Nanobody mutations against a bacterial MobA-like NTP transferase domain-containing protein

Target sequence: MIVAIVLSAGESRRMGRPKALLPIGGVTFLEQIVSAVKSSRVGEIIVVLGHNAEAIRSKIGDLPARFVINPDYARGQLSSLHVAIHALDAEKVDGILVHLVDQPFLDSALVNRMIEKFYESKKAIVVPAYKGRRGHPVLFSKRLFQELLDAPLDQGAKAVVQAHPEETLEIETDDERVALDIDTPEEYRRHIGRGNVQT

Starting nanobody: QVQLVESGGGSVQAGGSLRLSCAASGVTVSDNIMGWFRQAPGKQREFVAAISGKNGYTYYADSVKGRFTITRDNAKNTMYLQMDSLKPEDTAVYYCNAQDIRRSSPLSLYWGQGTQVTVSS

Co-folded model of the target and the binder:
């Protein structure tokens, strides 16, 4: 099976409040992402929390996901991915689909296409791309798990992707939002506030 | 109730070895994420090592790779940290850590009280 991993451990300093709890369409970013992944062909969902983990968990309703904590979240996003890999049952897992809480525009149909192409191509990595610009989520084969665990924390998971160009399948999409981060209040207003409210 | 009790700390000369133990109750070592962290005086807490209860993966901080080994004994519900080739820089309070990974539970991150390791030159 494919396990979805949603990384939500960061401090959200530029936003000034937890991105996981930002409103979108009557729910939070985290609820929106988990709902989109749940509607896909993933077998299990793991959410990694860190900064404000208890406060975030207490404010969200029941979700069809396991929650794990990265107590060392200050060491960056790859350290959060390590915590998630440690939570896996490796005998049941073929790969992980890694997504970020700052990208609330996740399409379950794209996720399904990525999973289908992963099994068809037998590539180690599947990424979406809009006009040559790679985005999220990223699908990694379990054969890369130890390499992800061994990668330098300051280089991130992208170093593993860059080391395997011949094992990486790009999925072309018309959705430019695969590379869209929501990191500031101005970005939130531009992409969510205006998209949800006519002026 | 969850309790984590560290033991095996002490003083040793540089180049020496120590073995830390973390006896767990109220949480199953083989079903959860188990780890070691350390904190030197005046420094932030830092990650040392982890072992996955489900996958058997081990992970080490770069500063301890090749010198430290994390293991577990599931029958005794105990985690170990074998520390070899110790350096003065390894001087810290060492904490064992357990994370209960259940879907519907409140987040459950548990810490031991810590055990002092002192490495003299």
């Amino acid at each position: 099976m494919i396990v979805a991993i949603v990384l939500s451990a960061g401090e959200s300093r530029r936003m000034g409040r937890p991105k996981a709890l930002l409103p979108i369409g009557g729910v939070t970013f985290l609820e929106q992402i988990v709902s989109a992944v749940k509607s896909s062909r993933v077998g299990e969902i793991i959410v990694v929390l860190g900064h404000n983990a208890e406060a975030i968990r207490s404010k969200i309703g029941d979700l069809p996901a396991r929650f794990v904590i990265n107590p060392d979240y200050a060491r960056g996003q790859l350290s959060s991915l390590h915590v998630a890999i440690h939570a896996l049952d490796a005998e049941k897992v073929d790969g992980i689909l890694v997504h970020l809480v700052d990208q609330p525009f996740l399409d379950s149909a794209l996720v399904n296409r990525m999973i289908e192409k992963f099994y068809e191509s037998k590539k180690a990595i599947v990424v979406p791309a809009y006009k040559g610009r790679r985005g999220h989520p990223v699908l990694f084969s379990k054969r890369l798990f130890q390499e992800l665990l061994d990668a330098p924390l300051d280089q991130g998971a992208k170093a593993v992707v860059q080391a395997h160009p011949e094992e990486t399948l790009e999925i072309e999409t018309d959705d430019e939002r695969v590379a869209l981060d929501i990191d500031t209040p101005e970005e939130y207003r531009r992409h969510i506030g205006r998209g949800n409210v006519q002026t | 109730q969850v309790q984590l009790v560290e033991s095996g700390g002490g003083s040793v000369q540089a180049g020496g070895s120590l073995r830390l133990s973390c006896a767990a109750s109220g949480v199953t070592v083989s079903d959860n994420i188990m780890g070691w962290f350390r904190q030197a005086p005046g420094k932030q807490r830092e990650f040392v090592a982890a072992i996955s209860g489900k996958n058997g993966y081990t992970y080490y901080a770069d500063s301890v790779k090749g010198r430290f080994t994390i293991t577990r004994d599931n029958a005794k519900n105990t985690m170990y940290l074998q520390m070899d080739s110790l350096k003065p820089e390894d001087t810290a309070v060492y904490y064992c850590n357990a994370q209960d990974i259940r879907r519907s539970s409140p987040l459950s991150l548990y810490w031991g009280q810590g055990t002092q390791v002192t490495v003299s030159s």

Numbering is sequential along each chain, not by antibody convention. All structures and binding outcomes here are computed; none is measured.

The starting binder's CDR2 lies along the target helix bearing His86, with Tyr57 and Tyr59 reaching target Leu149. CDR3 covers the target strand from Phe67 to Ile69, where binder Gln99 hydrogen-bonds to the backbone. Framework aromatics meet target Pro71 and Asp72. Each trial is compared with the parent sequence, the best design up to that point.

Trial 1. The binder is modified through L107G, and its predicted affinity rises. In CDR3, Leu107 lies against target Ala53, Arg57, Phe67 and Ile69, whereas glycine only grazes Ile69. Lost contact does not explain a gain, though glycine may let the loop settle more comfortably. L107G is carried forward.

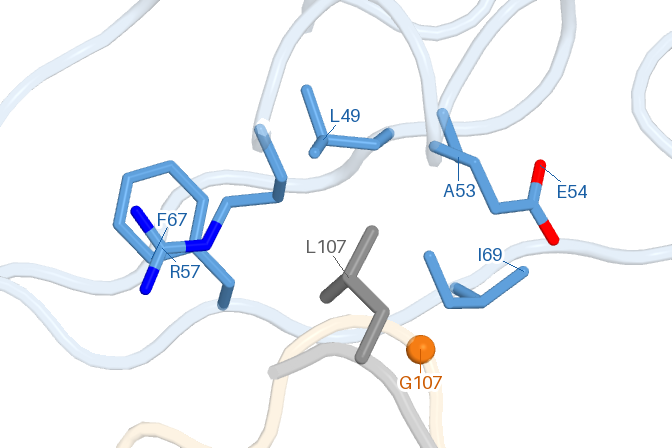
L107G near target Ala53, Arg57, Phe67 and Ile69, with the old side chain gray, the new one orange and target residues blue. Throughout, dashed lines are the polar contacts of just the one model drawn; the text follows the consensus of the predictions, so the two can differ.

Trial 2. For K54I, predicted affinity is compromised. CDR2's Lys54 lightly touches target Asp89, and isoleucine only skims Ala87 to Asp89. Binder Asn55 trades its contact with target Ala90 for backbone hydrogen bonds at Ile85 and His86. Removing a positive charge beside an aspartate may be the cost. Lys54 stays.

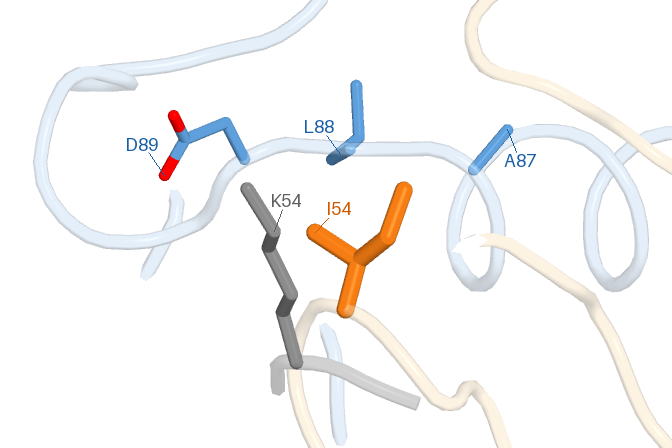
K54I beside target Ala87, Leu88 and Asp89.

Trial 3. Following Y57F, modelled affinity is maintained relative to the parent sequence. Phenylalanine keeps this CDR2 position's contacts with target Ile85, Phe145 and Leu149 and adds Ala90. The hydroxyl appears dispensable on this hydrophobic patch, but the mutation is not adopted.

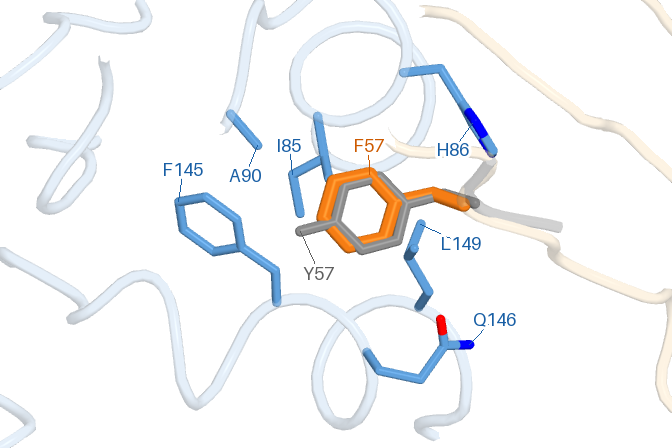
Y57F among target Ile85, Ala90, Phe145 and Leu149.

Trial 4. With K54I and S104N together, predicted affinity falls. In CDR3, Ser104 only brushes target Phe67, while asparagine hydrogen-bonds to the backbone of target Ala65. Ile54 again makes little contact, and binder Asn55 shifts as in trial 2. The new bond evidently does not rescue K54I, and neither mutation is kept.

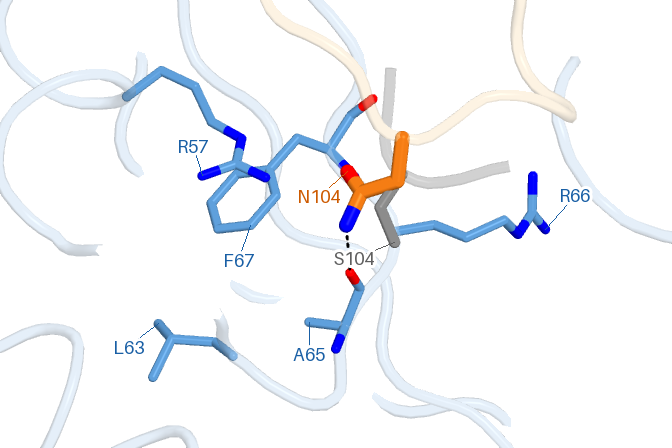
S104N near target Ala65, Arg66 and Phe67.

Trial 5. For Y59S with I101D, computed affinity is improved. In CDR2, serine gives up tyrosine's contacts with target His82 and Leu153, keeps Leu149 and hydrogen-bonds to His86. In CDR3, Ile101 touches target Ala87 and bonds through its backbone to Arg66; aspartate instead forms a salt bridge with Arg66 and touches Val68. Binder Thr58 also gains a backbone hydrogen bond to target Gln146. Either mutation could be responsible, and both are carried forward.

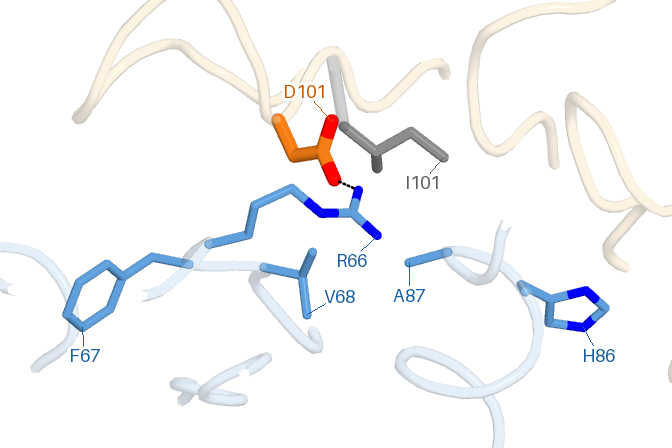
I101D near target Arg66, Val68 and Ala87.

Trial 6. Following D101L, predicted affinity increases. Leucine gives up the salt bridge to target Arg66 and rests against Ala87. Binder Ser104 gains a hydrogen bond to the target's Phe67 backbone and Tyr57 reaches Ala90, although CDR2 loses some hydrogen bonds. A neutral side chain may suit the nonpolar surface here better than a carboxylate, which is costly to strip of water. Leu101 joins the parent sequence.

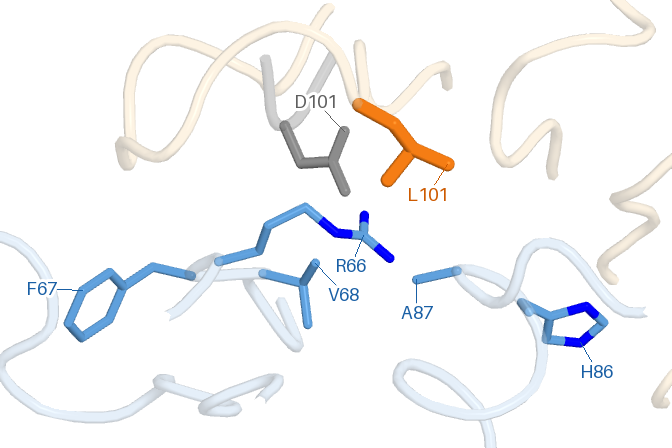
D101L near target Arg66, Val68 and Ala87.

Trial 7. The binder is modified through Q99V, and its predicted affinity falls sharply. CDR3's Gln99 lies against target Ile69 and hydrogen-bonds to its backbone, which a valine side chain cannot do. The binder adopts a different pose, with Val99 against target Ile24. This suggests that glutamine anchors the original arrangement, and it is retained.

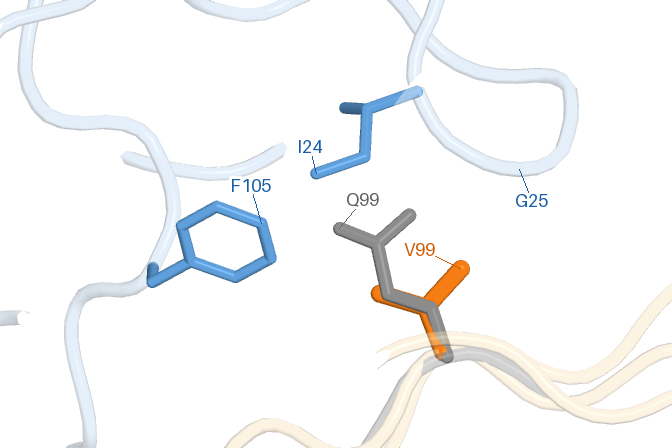
Q99V near target Ile24, Gly25 and Phe105, with the parent binder laid onto the variant's pose.

Trial 8. For N55S, R103Y and S105G together, modelled affinity is improved. In CDR2, Asn55 only grazes target Ala90, whereas serine hydrogen-bonds to the backbones of Leu88 and Ala90. In CDR3, Ser105's faint contact with target Ile69 gives way to a backbone-to-backbone hydrogen bond between glycine and Phe67, and binder Pro106 settles onto Ile69. Position 103 stays peripheral, brushing target Phe67 as arginine and Arg66 as tyrosine. Small residues plausibly allow a closer approach to the target backbone, but no mutation is isolated. All three are kept.

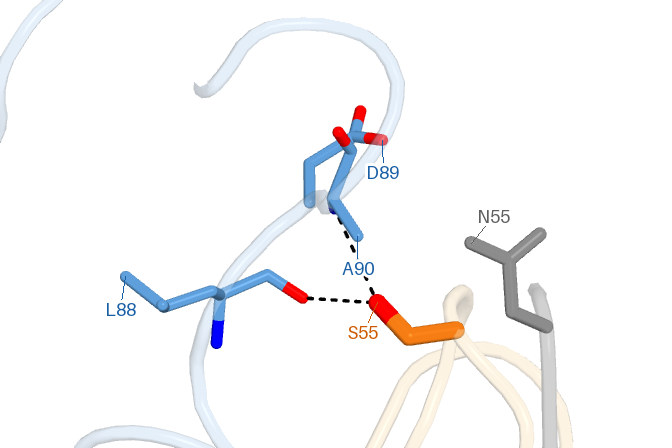
N55S beside target Leu88, Asp89 and Ala90.

Trial 9. Following L101Q, computed affinity is about the same as the parent sequence's. Glutamine keeps the contact with target Ala87 and hydrogen-bonds to Arg66, as leucine does through its backbone. The site apparently accepts a neutral polar side chain too. Leu101 stays.

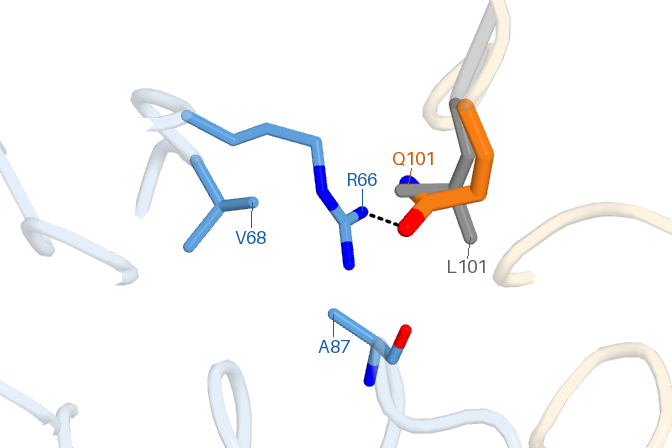
L101Q among target Arg66, Val68 and Ala87.

Trial 10. With Q99W, L101N and P106Q, predicted affinity falls steeply. In the parent sequence, these CDR3 positions hold the target's Ile69 backbone, touch Ala87, and cover Ala53, Glu54 and Arg57, respectively. The variant cannot be placed reliably, so its contacts are unknown. Losing Gln99 is a reasonable suspect given trial 7, but the other mutations may contribute. All are discarded.

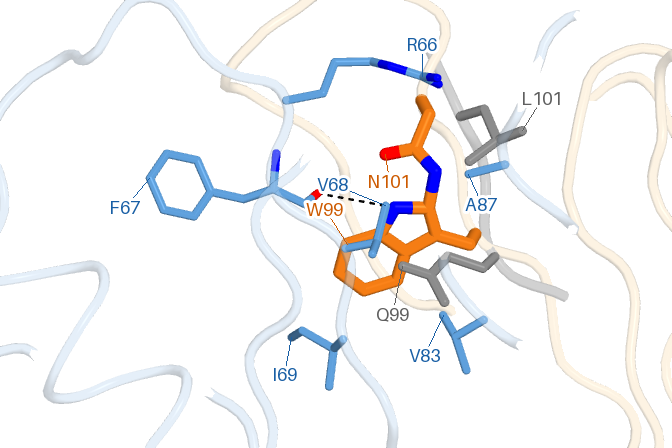
Q99W and L101N with target Arg66, Val68, Ile69 and Ala87.

Trial 11. For S104G with G105T, predicted affinity is essentially unaltered. Both CDR3 positions lose their hydrogen bonds to the target's Phe67 backbone. Gly104 bonds through its backbone to target Arg57 instead, Thr105 skims Arg57 and Ile69, and binder Pro106 loses contact with those residues. The loop tip seems to have more than one workable arrangement. The parent sequence stands.

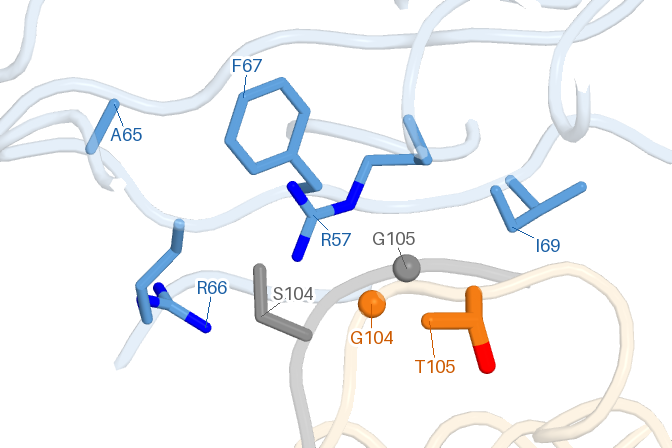
S104G and G105T near target Arg57, Phe67 and Ile69.

Trial 12. Following Y57Q and S104Y, modelled affinity decreases. Gln57 hydrogen-bonds to target Gln146 and keeps Leu149, but loses the ring's contacts with Ala90 and Phe145. Tyr104 leans on target Arg66 in place of serine's bond to Phe67, and binder Ser55 loses its hydrogen bonds. Poorer cover of the hydrophobic patch would fit trial 3, though the effects cannot be separated. Neither mutation is kept.

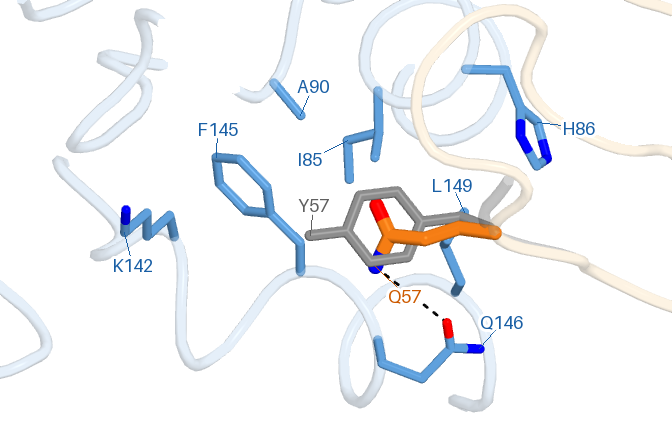
Y57Q near target Ala90, Phe145, Gln146 and Leu149.

Trial 13. The binder is modified through S52K, and its predicted affinity drops greatly. CDR2's Ser52 sits against target His86, hydrogen-bonding through both side chain and backbone. Lysine loses those bonds, stretches across His86 and Ala87, and bonds to the Leu88 backbone. Binder Ser55 loses its own bonds and Tyr57 leaves target Ala90, suggesting that the long side chain disturbs a close-fitting loop. Ser52 stays.

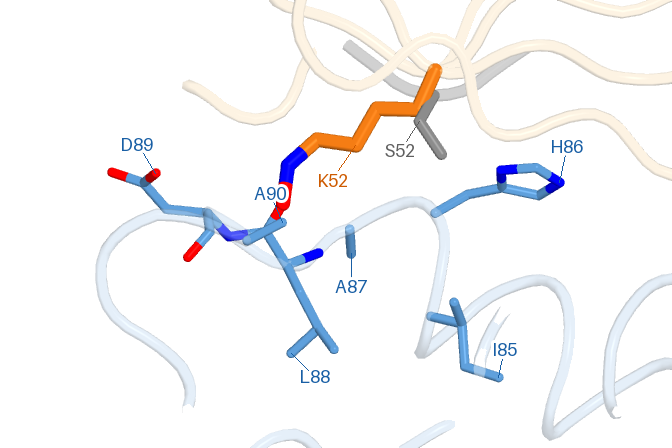
S52K beside target His86, Ala87 and Leu88.

Trial 14. For I33L, T58R and L101F together, computed affinity is roughly unaltered. In CDR1, Leu33 keeps target His86 but loses Ala87. Arg58 preserves threonine's backbone bond to target Gln146, which needs no particular side chain. Phe101 loses the bond to target Arg66 but extends from Ala87 to Val68 and His86. Gains and losses may cancel, and the set is not adopted.

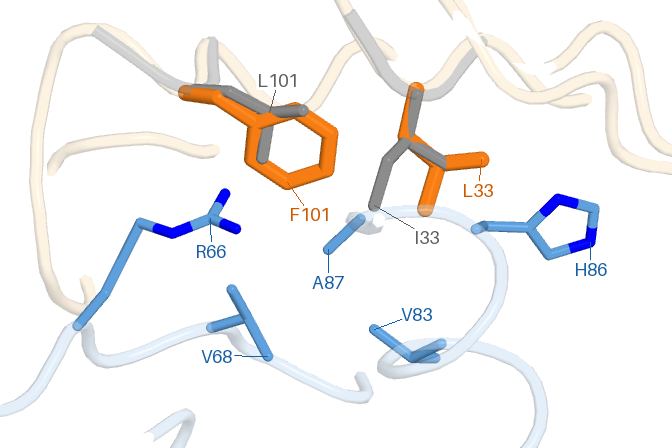
L101F and I33L near target Val68, His86 and Ala87.

Trial 15. Following L101R, predicted affinity decreases sharply against the parent sequence. Arginine loses leucine's contact with target Ala87 and brings a positive charge close to target Arg66. Binder Ser104 also loses its bond to target Phe67, and Pro106 leaves Ala53. Charge repulsion is the likely cause, and Leu101 is retained.

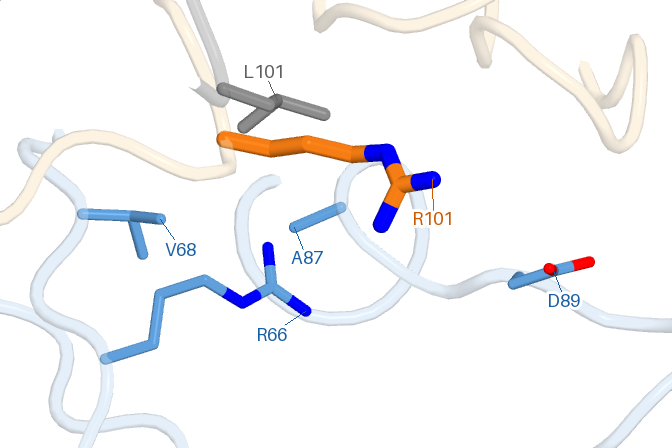
L101R near target Arg66, Val68 and Ala87.

The best design overall comes from trial 8 and carries N55S, Y59S, I101L, R103Y, S105G and L107G. It is predicted to bind far better than the start, with a confidently modelled interface.

Final sequence: QVQLVESGGGSVQAGGSLRLSCAASGVTVSDNIMGWFRQAPGKQREFVAAISGKSGYTSYADSVKGRFTITRDNAKNTMYLQMDSLKPEDTAVYYCNAQDLRYSGPGSLYWGQGTQVTVSS

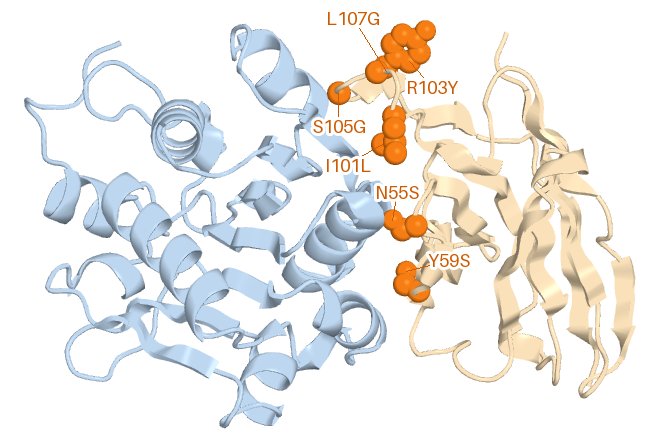
The final complex, with the target pale blue, the binder pale orange and side chains that differ from the start as orange spheres.

The predictions favor a binder that holds both the target's His86 helix and its Arg66 to Ile69 strand, with framework aromatics over Pro71 and Asp72. In CDR2, they favor a small hydrogen-bonding residue at 52, lysine at 54 beside target Asp89, and an aromatic ring at 57 over target Phe145 and Leu149. Serines at 55 and 59 fit well, though each is tested only alongside other mutations.

In CDR3, they favor Gln99 for the target's Ile69 backbone and a neutral side chain at 101, where leucine and glutamine fare alike. Glycine is preferred to leucine at 107, and in the final model Pro106 covers the target surface that Leu107 first occupied. Positions 104 and 105 allow some variation.

The predictions argue against replacing Gln99 with a hydrophobic residue, putting lysine at 52 or isoleucine at 54, and placing charge at 101, especially a positive one facing target Arg66.